Side-chain changes in a minibinder against Archease

The target is Archease, with the sequence: MVMEKKFELIEHTADVGVNIFGKNLEELFENAAFGMYNIICSNFEQILPKINYSNSLNEIDLETLLVSFLNDLLFQTFTNKILFCKFSIIELKEKQNMWFISYECSGEEYQKDKHGILTELKSATFHQLKIKKENNLYTTTIIFDT

The starting minibinder has the sequence: QELSDEEQRRELEELVVKQFLKSLARYPRNAEEYLERLRERGFPESFIEALRRAFEEYKYLRDVEGLSVEEAMEIVARELERALAQ

A model of the two together, with the target as the first chain:
Amino acid sequence: MVMEKKFELIEHTADVGVNIFGKNLEELFENAAFGMYNIICSNFEQILPKINYSNSLNEIDLETLLVSFLNDLLFQTFTNKILFCKFSIIELKEKQNMWFISYECSGEEYQKDKHGILTELKSATFHQLKIKKENNLYTTTIIFDT
Amino acid sequence: QELSDEEQRRELEELVVKQFLKSLARYPRNAEEYLERLRERGFPESFIEALRRAFEEYKYLRDVEGLSVEEAMEIVARELERALAQ
């Protein structure tokens, strides 16, 4: 039994992004969101799960679904001022060459005095994006537009 | 029930149109990359070109005409539907 690393920040580059790991696709998506919010909010530990948010999406492939998932959360944070700290993938499946995801996230309204100044991410991008599975571990890299 | 190849393509194109327009409304900066993904996935160039023109019209309506997201999207969605019906 091995403790699985969830994410790591990309180092030694001007790019802002994360390398993500997951034992399954649901965990990969959850860890991607977790890593993203650790970039956004240096005081991540201060975010409380007071507000619930749920949504679902369809996309043509898994990588596009991941980008759309992360961008939905970014929209909620930077337009609707909600910071998330818990991420739950309820369903993630492929059906007839389309991918579906439904998810529930929780967090709270952004408060500058509590959470500090956020790092703005404008979008998750397709740059270098490839979800791989090797030795029963899913990995990918997410690069953000700032 | 399994769909024919033609029905599957049609269903995928309807999905793509909905997701592309939603993406334009929320994060238009990804539009070019999204179109490139469609090309890599083998969507017809005529379909991709119709979406590209919708993106360019959306930018013009927003940036030059100063229309709201809702106003620009209504126009672009209608024009895209017409173009794809041809």

All structures and effects described here are computed predictions, and none has been confirmed by experiment.

The first design makes the changes Glu11Asp and Arg26Phe in the binder, and is expected to bind more weakly than the start, which remains the running best. Arg26, in helix 1, forms a salt bridge with target Asp72 and lies against target Phe75. Phenylalanine keeps the ring contact but has no charge to offer the aspartate. That is a plausible cause, although the change at position 11 also removes a faint contact with target Gln96.

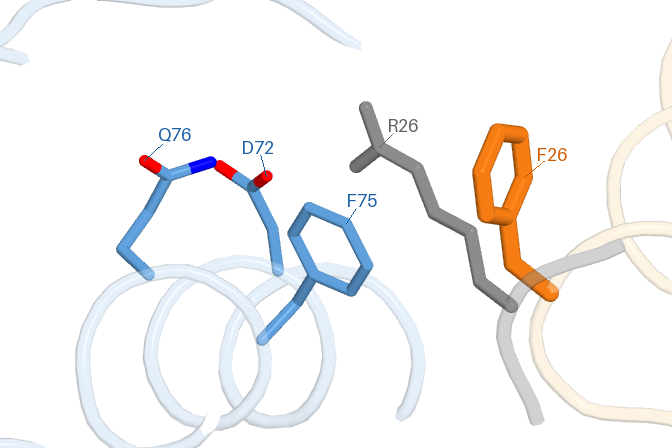
Arg26Phe is shown near target Asp72, Phe75 and Gln76, with the old side chain gray, the new one orange and the target's residues blue. These views use one predicted model apiece and draw its polar contacts as dashes; a bond that most other predictions lack is treated as absent in the text.

Combining Leu15His with Asn30Leu leaves predicted binding about the same, and neither is kept. In helix 1, Leu15 rests on target Asn58, Glu59 and Met98, of which histidine retains only Met98. In helix 2, Asn30 hydrogen-bonds to target Ser123 and the Ala124 backbone, whereas leucine leans on target Thr125. Binder Tyr27 also gains contact with target Ser123, so new packing may offset the losses.

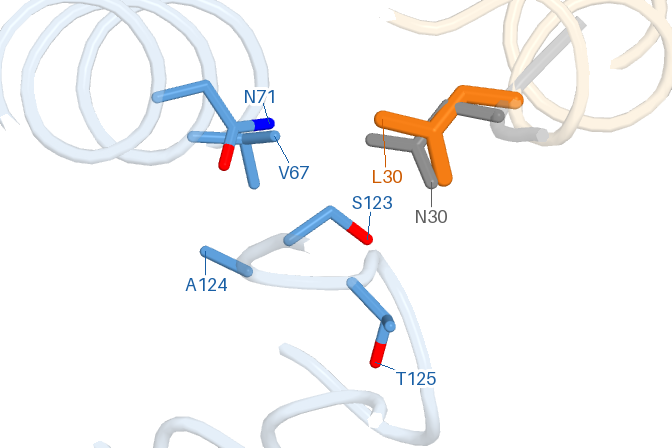
Asn30Leu is shown with target Asn71, Ser123, Ala124 and Thr125.

Leu3Met with Leu38Ala makes no appreciable difference to the calculation, so the starting design stands. Binder Leu3 only grazes target Gln96, and methionine finds no lasting partner. Position 38 brushes target Ile60 with either side chain. Neither leucine appears to have much to lose at this interface.

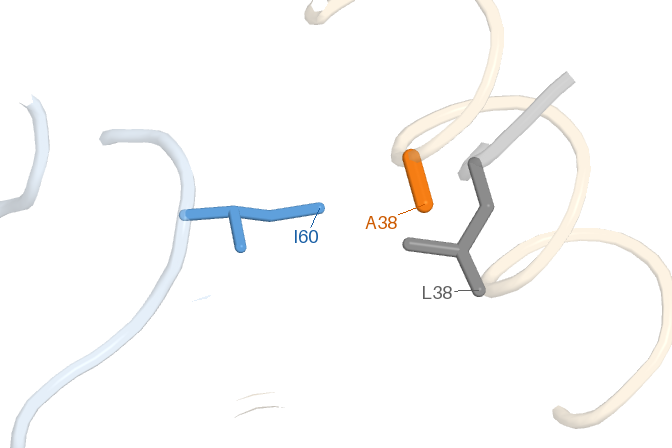
Leu38Ala is shown beside target Ile60.

Arg41Ala, made alone, is predicted to bind about as well as the running best and is not adopted. This helix 2 arginine lies against target Ile60, hydrogen-bonds to its backbone and forms a salt bridge with target Asp61, while alanine hardly reaches Ile60. The arginine seems dispensable here, perhaps because exposed polar contacts compete with water, or because new contacts compensate, such as a hydrogen bond from binder Arg37 to target Thr64.

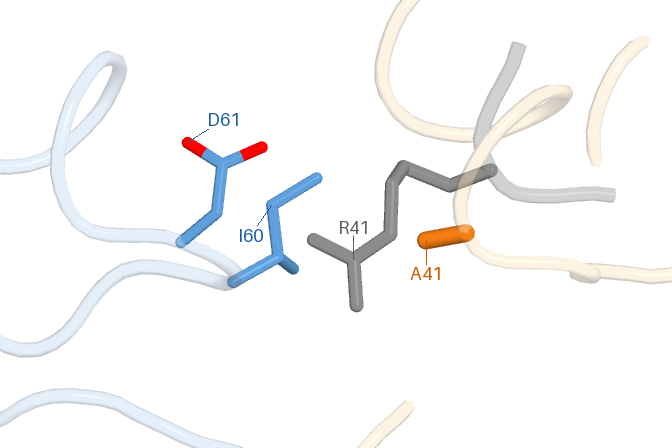
Arg41Ala is shown with target Ile60 and Asp61.

The single change Leu15Tyr is predicted to weaken binding and is dropped. Tyrosine stays against target Asn58 and Met98 and adds a hydrogen bond to the Asn58 backbone, but gives up leucine's contact with target Glu59. The larger ring probably fits this surface less well, and an added hydrogen bond need not repay a poorer fit.

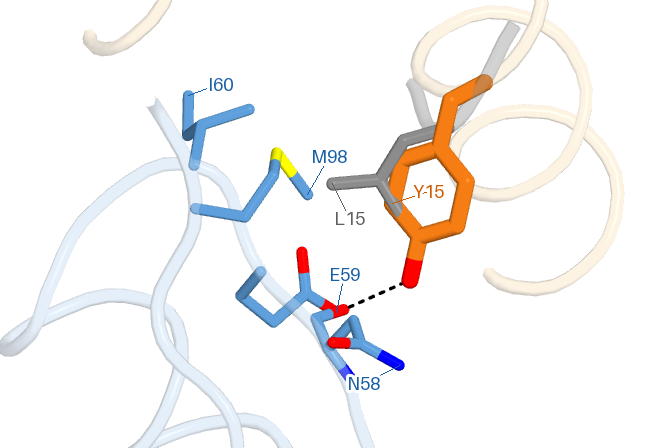
Leu15Tyr is shown among target Asn58, Glu59, Ile60 and Met98.

A design pairing Arg9Glu with Leu15His is disfavored by the calculation and set aside. Binder position 9 has no stable contact with the target before or after. Histidine here behaves like tyrosine, bonding to the backbone of target Asn58 while leaving Glu59, and binder Tyr34 loses its hydrogen bond to that glutamate. Since histidine is tolerated alongside Asn30Leu, either the charge reversal is costly or Asn30Leu masks a penalty from histidine.

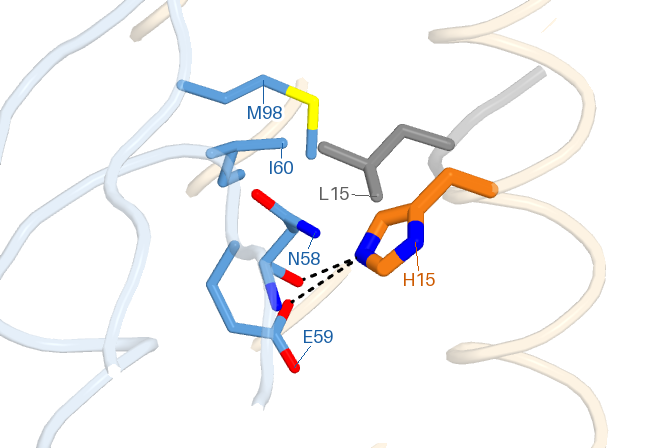
Leu15His is shown among target Asn58, Glu59, Ile60 and Met98.

With Leu12Ala and Val16Glu, the design is expected to be a far weaker binder, and both are discarded. In the running best, Leu12 sits against target Met98 and Val16 just reaches target Ile60. The variant cannot be placed reliably on the target, so its contacts are unknown. Trimming one nonpolar side chain and charging another may spoil the face that helix 1 presents to these hydrophobic residues.

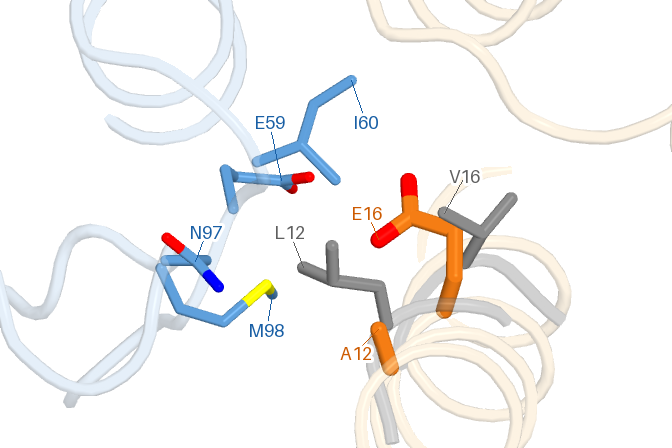
Leu12Ala and Val16Glu are shown with target Glu59, Ile60, Asn97 and Met98.

Ser23Leu is predicted to strengthen binding greatly, and this design becomes the running best. Neither serine nor leucine at this helix 1 position makes a persistent contact with the target, so direct contacts do not explain the gain. Leucine favors a helix more than serine does and offers more nonpolar surface, so it may steady the binder's own fold and position its neighbors.

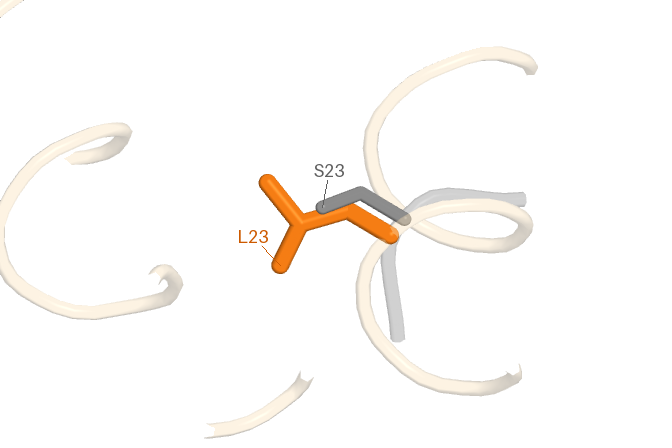
Ser23Leu is shown with no target residue near enough to draw.

Adding Gln8Met and Arg26His to the Leu23 design weakens predicted binding, and the pair is not retained. Binder position 8 trades a hydrogen bond to target Asn97 for packing against target Gln96. His26 still meets target Phe75 but, being shorter and mostly uncharged, loses the salt bridge to Asp72. This echoes Arg26Phe and suggests that the charge matters, though neither design isolates it.

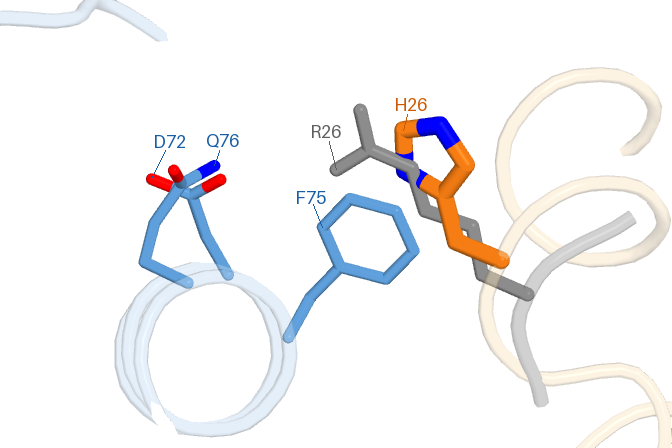
Arg26His is shown near target Asp72, Phe75 and Gln76.

Lys22Pro together with Glu33Phe is strongly disfavored by the calculation, leaving the running best in place. Binder Lys22 only skims target Leu57, while Glu33 lies against target Phe126 and hydrogen-bonds to its backbone. No dependable binding arrangement emerges for the variant. Proline may disrupt helix 1, and a phenylalanine side chain cannot make glutamate's hydrogen bond, so either change could contribute.

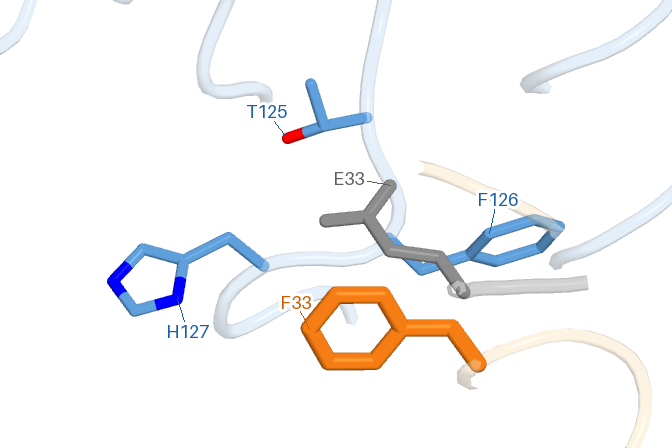
Glu33Phe is shown with target Thr125, Phe126 and His127.

The design carrying Leu12Ile and Tyr27Phe is expected to be a stronger binder, and both changes join Leu23 in the running best. Ile12 keeps leucine's contact with target Met98 but not that with Ile60. In the Leu23 design, loop residue Tyr27 nestles among target Asn71, Phe75, Lys122 and Ser123, and hydrogen-bonds to the backbone of Asn71 and Phe75. Phenylalanine preserves the packing without those bonds. The hydroxyl may cost more to strip of water than its bonds return, although the gain could also come from Ile12.

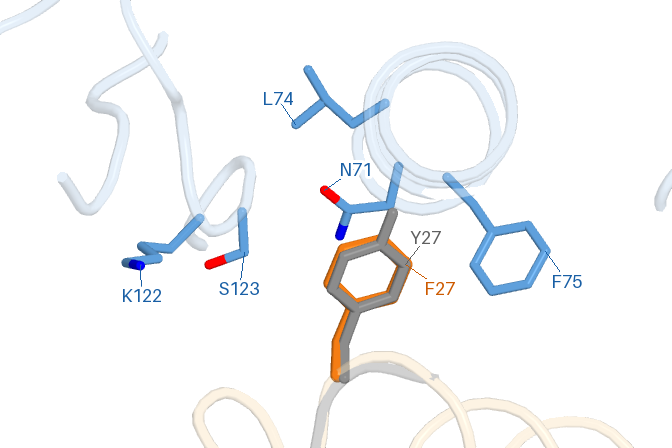
Tyr27Phe is shown among target Asn71, Leu74, Phe75, Lys122 and Ser123.

At the same position, Phe27Trp is predicted to weaken binding severely, so phenylalanine stays. Tryptophan retains contact with target Asn71 but loses Phe75, Lys122 and Ser123. The effect spreads: binder Arg26 loses its salt bridge to target Asp72, and binder Arg29 comes away from target Lys122 and Ser123. The site apparently accepts a six-membered ring but has no room for the broader indole.

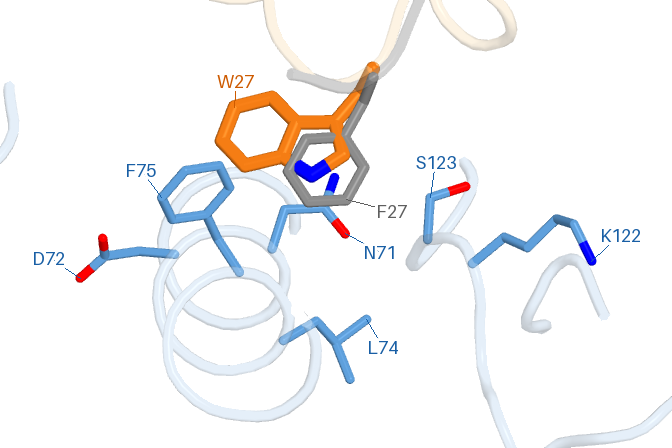
Phe27Trp is shown among target Asn71, Asp72, Phe75, Lys122 and Ser123.

Leu15Lys with Arg41Ile gives a weaker predicted binder and is not carried forward. Lys15 touches target Asn58 and Met98 but loses Glu59, forming no salt bridge despite the opposite charge. Ile41 stays against target Ile60 and Asp61 without arginine's polar bonds. The earlier tolerance of Arg41Ala points toward position 15 as the cause, though that comparison involves a different side chain and background.

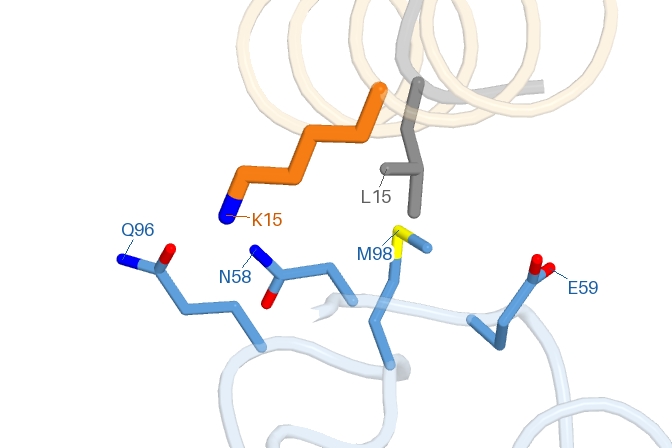
Leu15Lys is shown with target Asn58, Glu59, Gln96 and Met98.

The neighboring changes Arg29Ile and Asn30Gln are heavily disfavored by the calculation, and the running best is unchanged. Binder Arg29 runs along target Lys122 and Ser123 and pairs with the charge of Asp145, which isoleucine scarcely reaches. Gln30 keeps asparagine's hydrogen bonds and adds another to target Asn71, while binder Glu33 loses its bond to the backbone of target Phe126. Loss of the arginine is the likelier cause, but the longer glutamine could also shift helix 2.

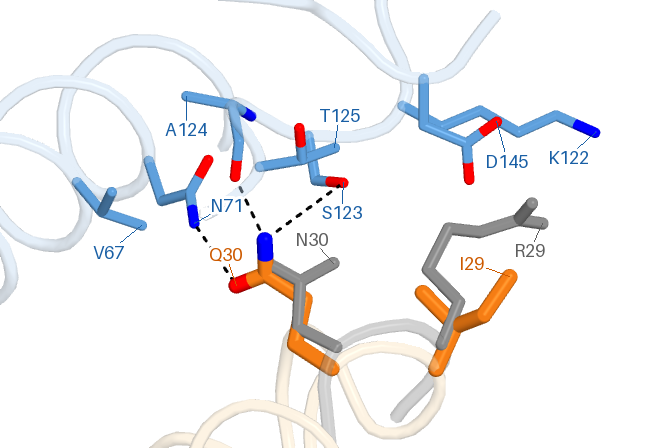
Arg29Ile and Asn30Gln are shown with target Asn71, Lys122, Ser123, Ala124 and Asp145.

Lys22Ile combined with Phe43Leu is predicted to strengthen binding, and both enter the running best. Binder position 22 gives up its marginal contact with target Leu57, and loop position 43 rests on target Ile60 with either side chain. Binder Glu33 again loses its hydrogen bond to target Phe126, so that bond appears inessential. The contacts offer no clear reason for the gain, which might lie in packing within the binder.

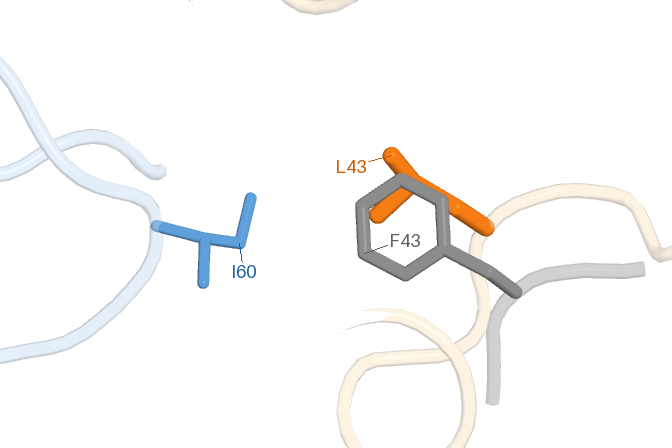
Phe43Leu is shown beside target Ile60.

With Tyr34Gln and Arg37Ile in helix 2, the design is expected to be a much weaker binder, and neither change is kept. Tyr34 hydrogen-bonds to target Glu59 and lies against it and Thr64. Arg37 forms salt bridges with target Asp61 and Glu63 and rests on Phe126. The variant has no trustworthy placement on the target, plausibly because removing both the ring and the positive charge leaves little to hold this acidic stretch.

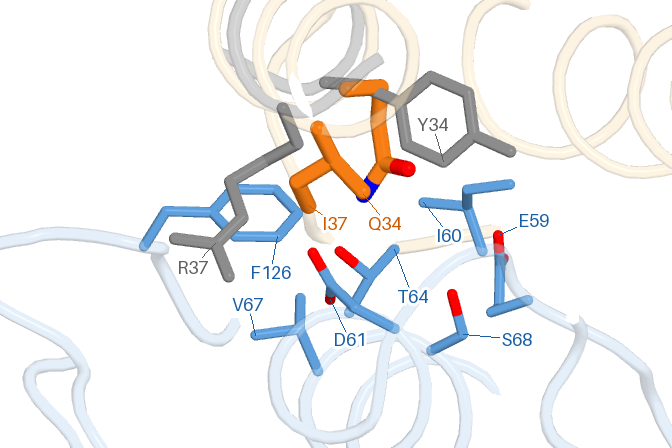
Tyr34Gln and Arg37Ile, laid onto the earlier design's pose, are shown with target Glu59, Asp61, Thr64 and Phe126.

The best design overall carries Leu12Ile, Lys22Ile, Ser23Leu, Tyr27Phe and Phe43Leu. Its interface is modelled with confidence, and it is predicted to bind far more strongly than the start.

Its sequence is: QELSDEEQRREIEELVVKQFLILLARFPRNAEEYLERLRERGLPESFIEALRRAFEEYKYLRDVEGLSVEEAMEIVARELERALAQ

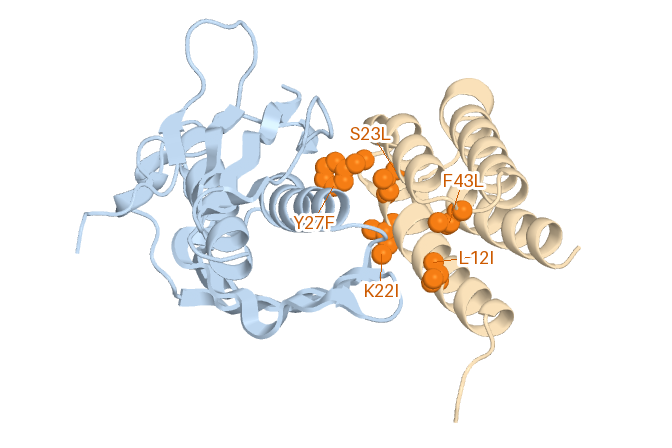
The whole final complex is shown with the target pale blue, the binder pale orange and the side chains that differ from the start as orange spheres.

Against Archease, the predictions favor a binder that combines compact nonpolar side chains with arginines facing the target's acidic residues. Binder Ile12 and Leu15 cover target Met98, binder Leu38 and Leu43 cover target Ile60, and binder Phe27 fits among target Asn71, Phe75, Lys122 and Ser123. Binder Arg26 pairs with target Asp72, Arg29 with target Asp145, and Arg37 with target Asp61 and Glu63, while binder Tyr34 bonds to target Glu59. The case for these arginines and the tyrosine rests on paired changes. Binder Asn30 and Arg41 add polar contacts but appear more replaceable. Leucine at binder position 23 brings the largest predicted gain without steadily touching the target.

The predictions argue against tryptophan at binder position 27 and tyrosine at 15, and less certainly against histidine or lysine at 15. Paired changes also counsel against removing the arginines at 26, 29 and 37 or the tyrosine at 34, against alanine at 12 with glutamate at 16, and against proline at 22 with phenylalanine at 33. Where an extra hydrogen bond comes at the expense of a side chain's fit, the calculation tends to favor the fit.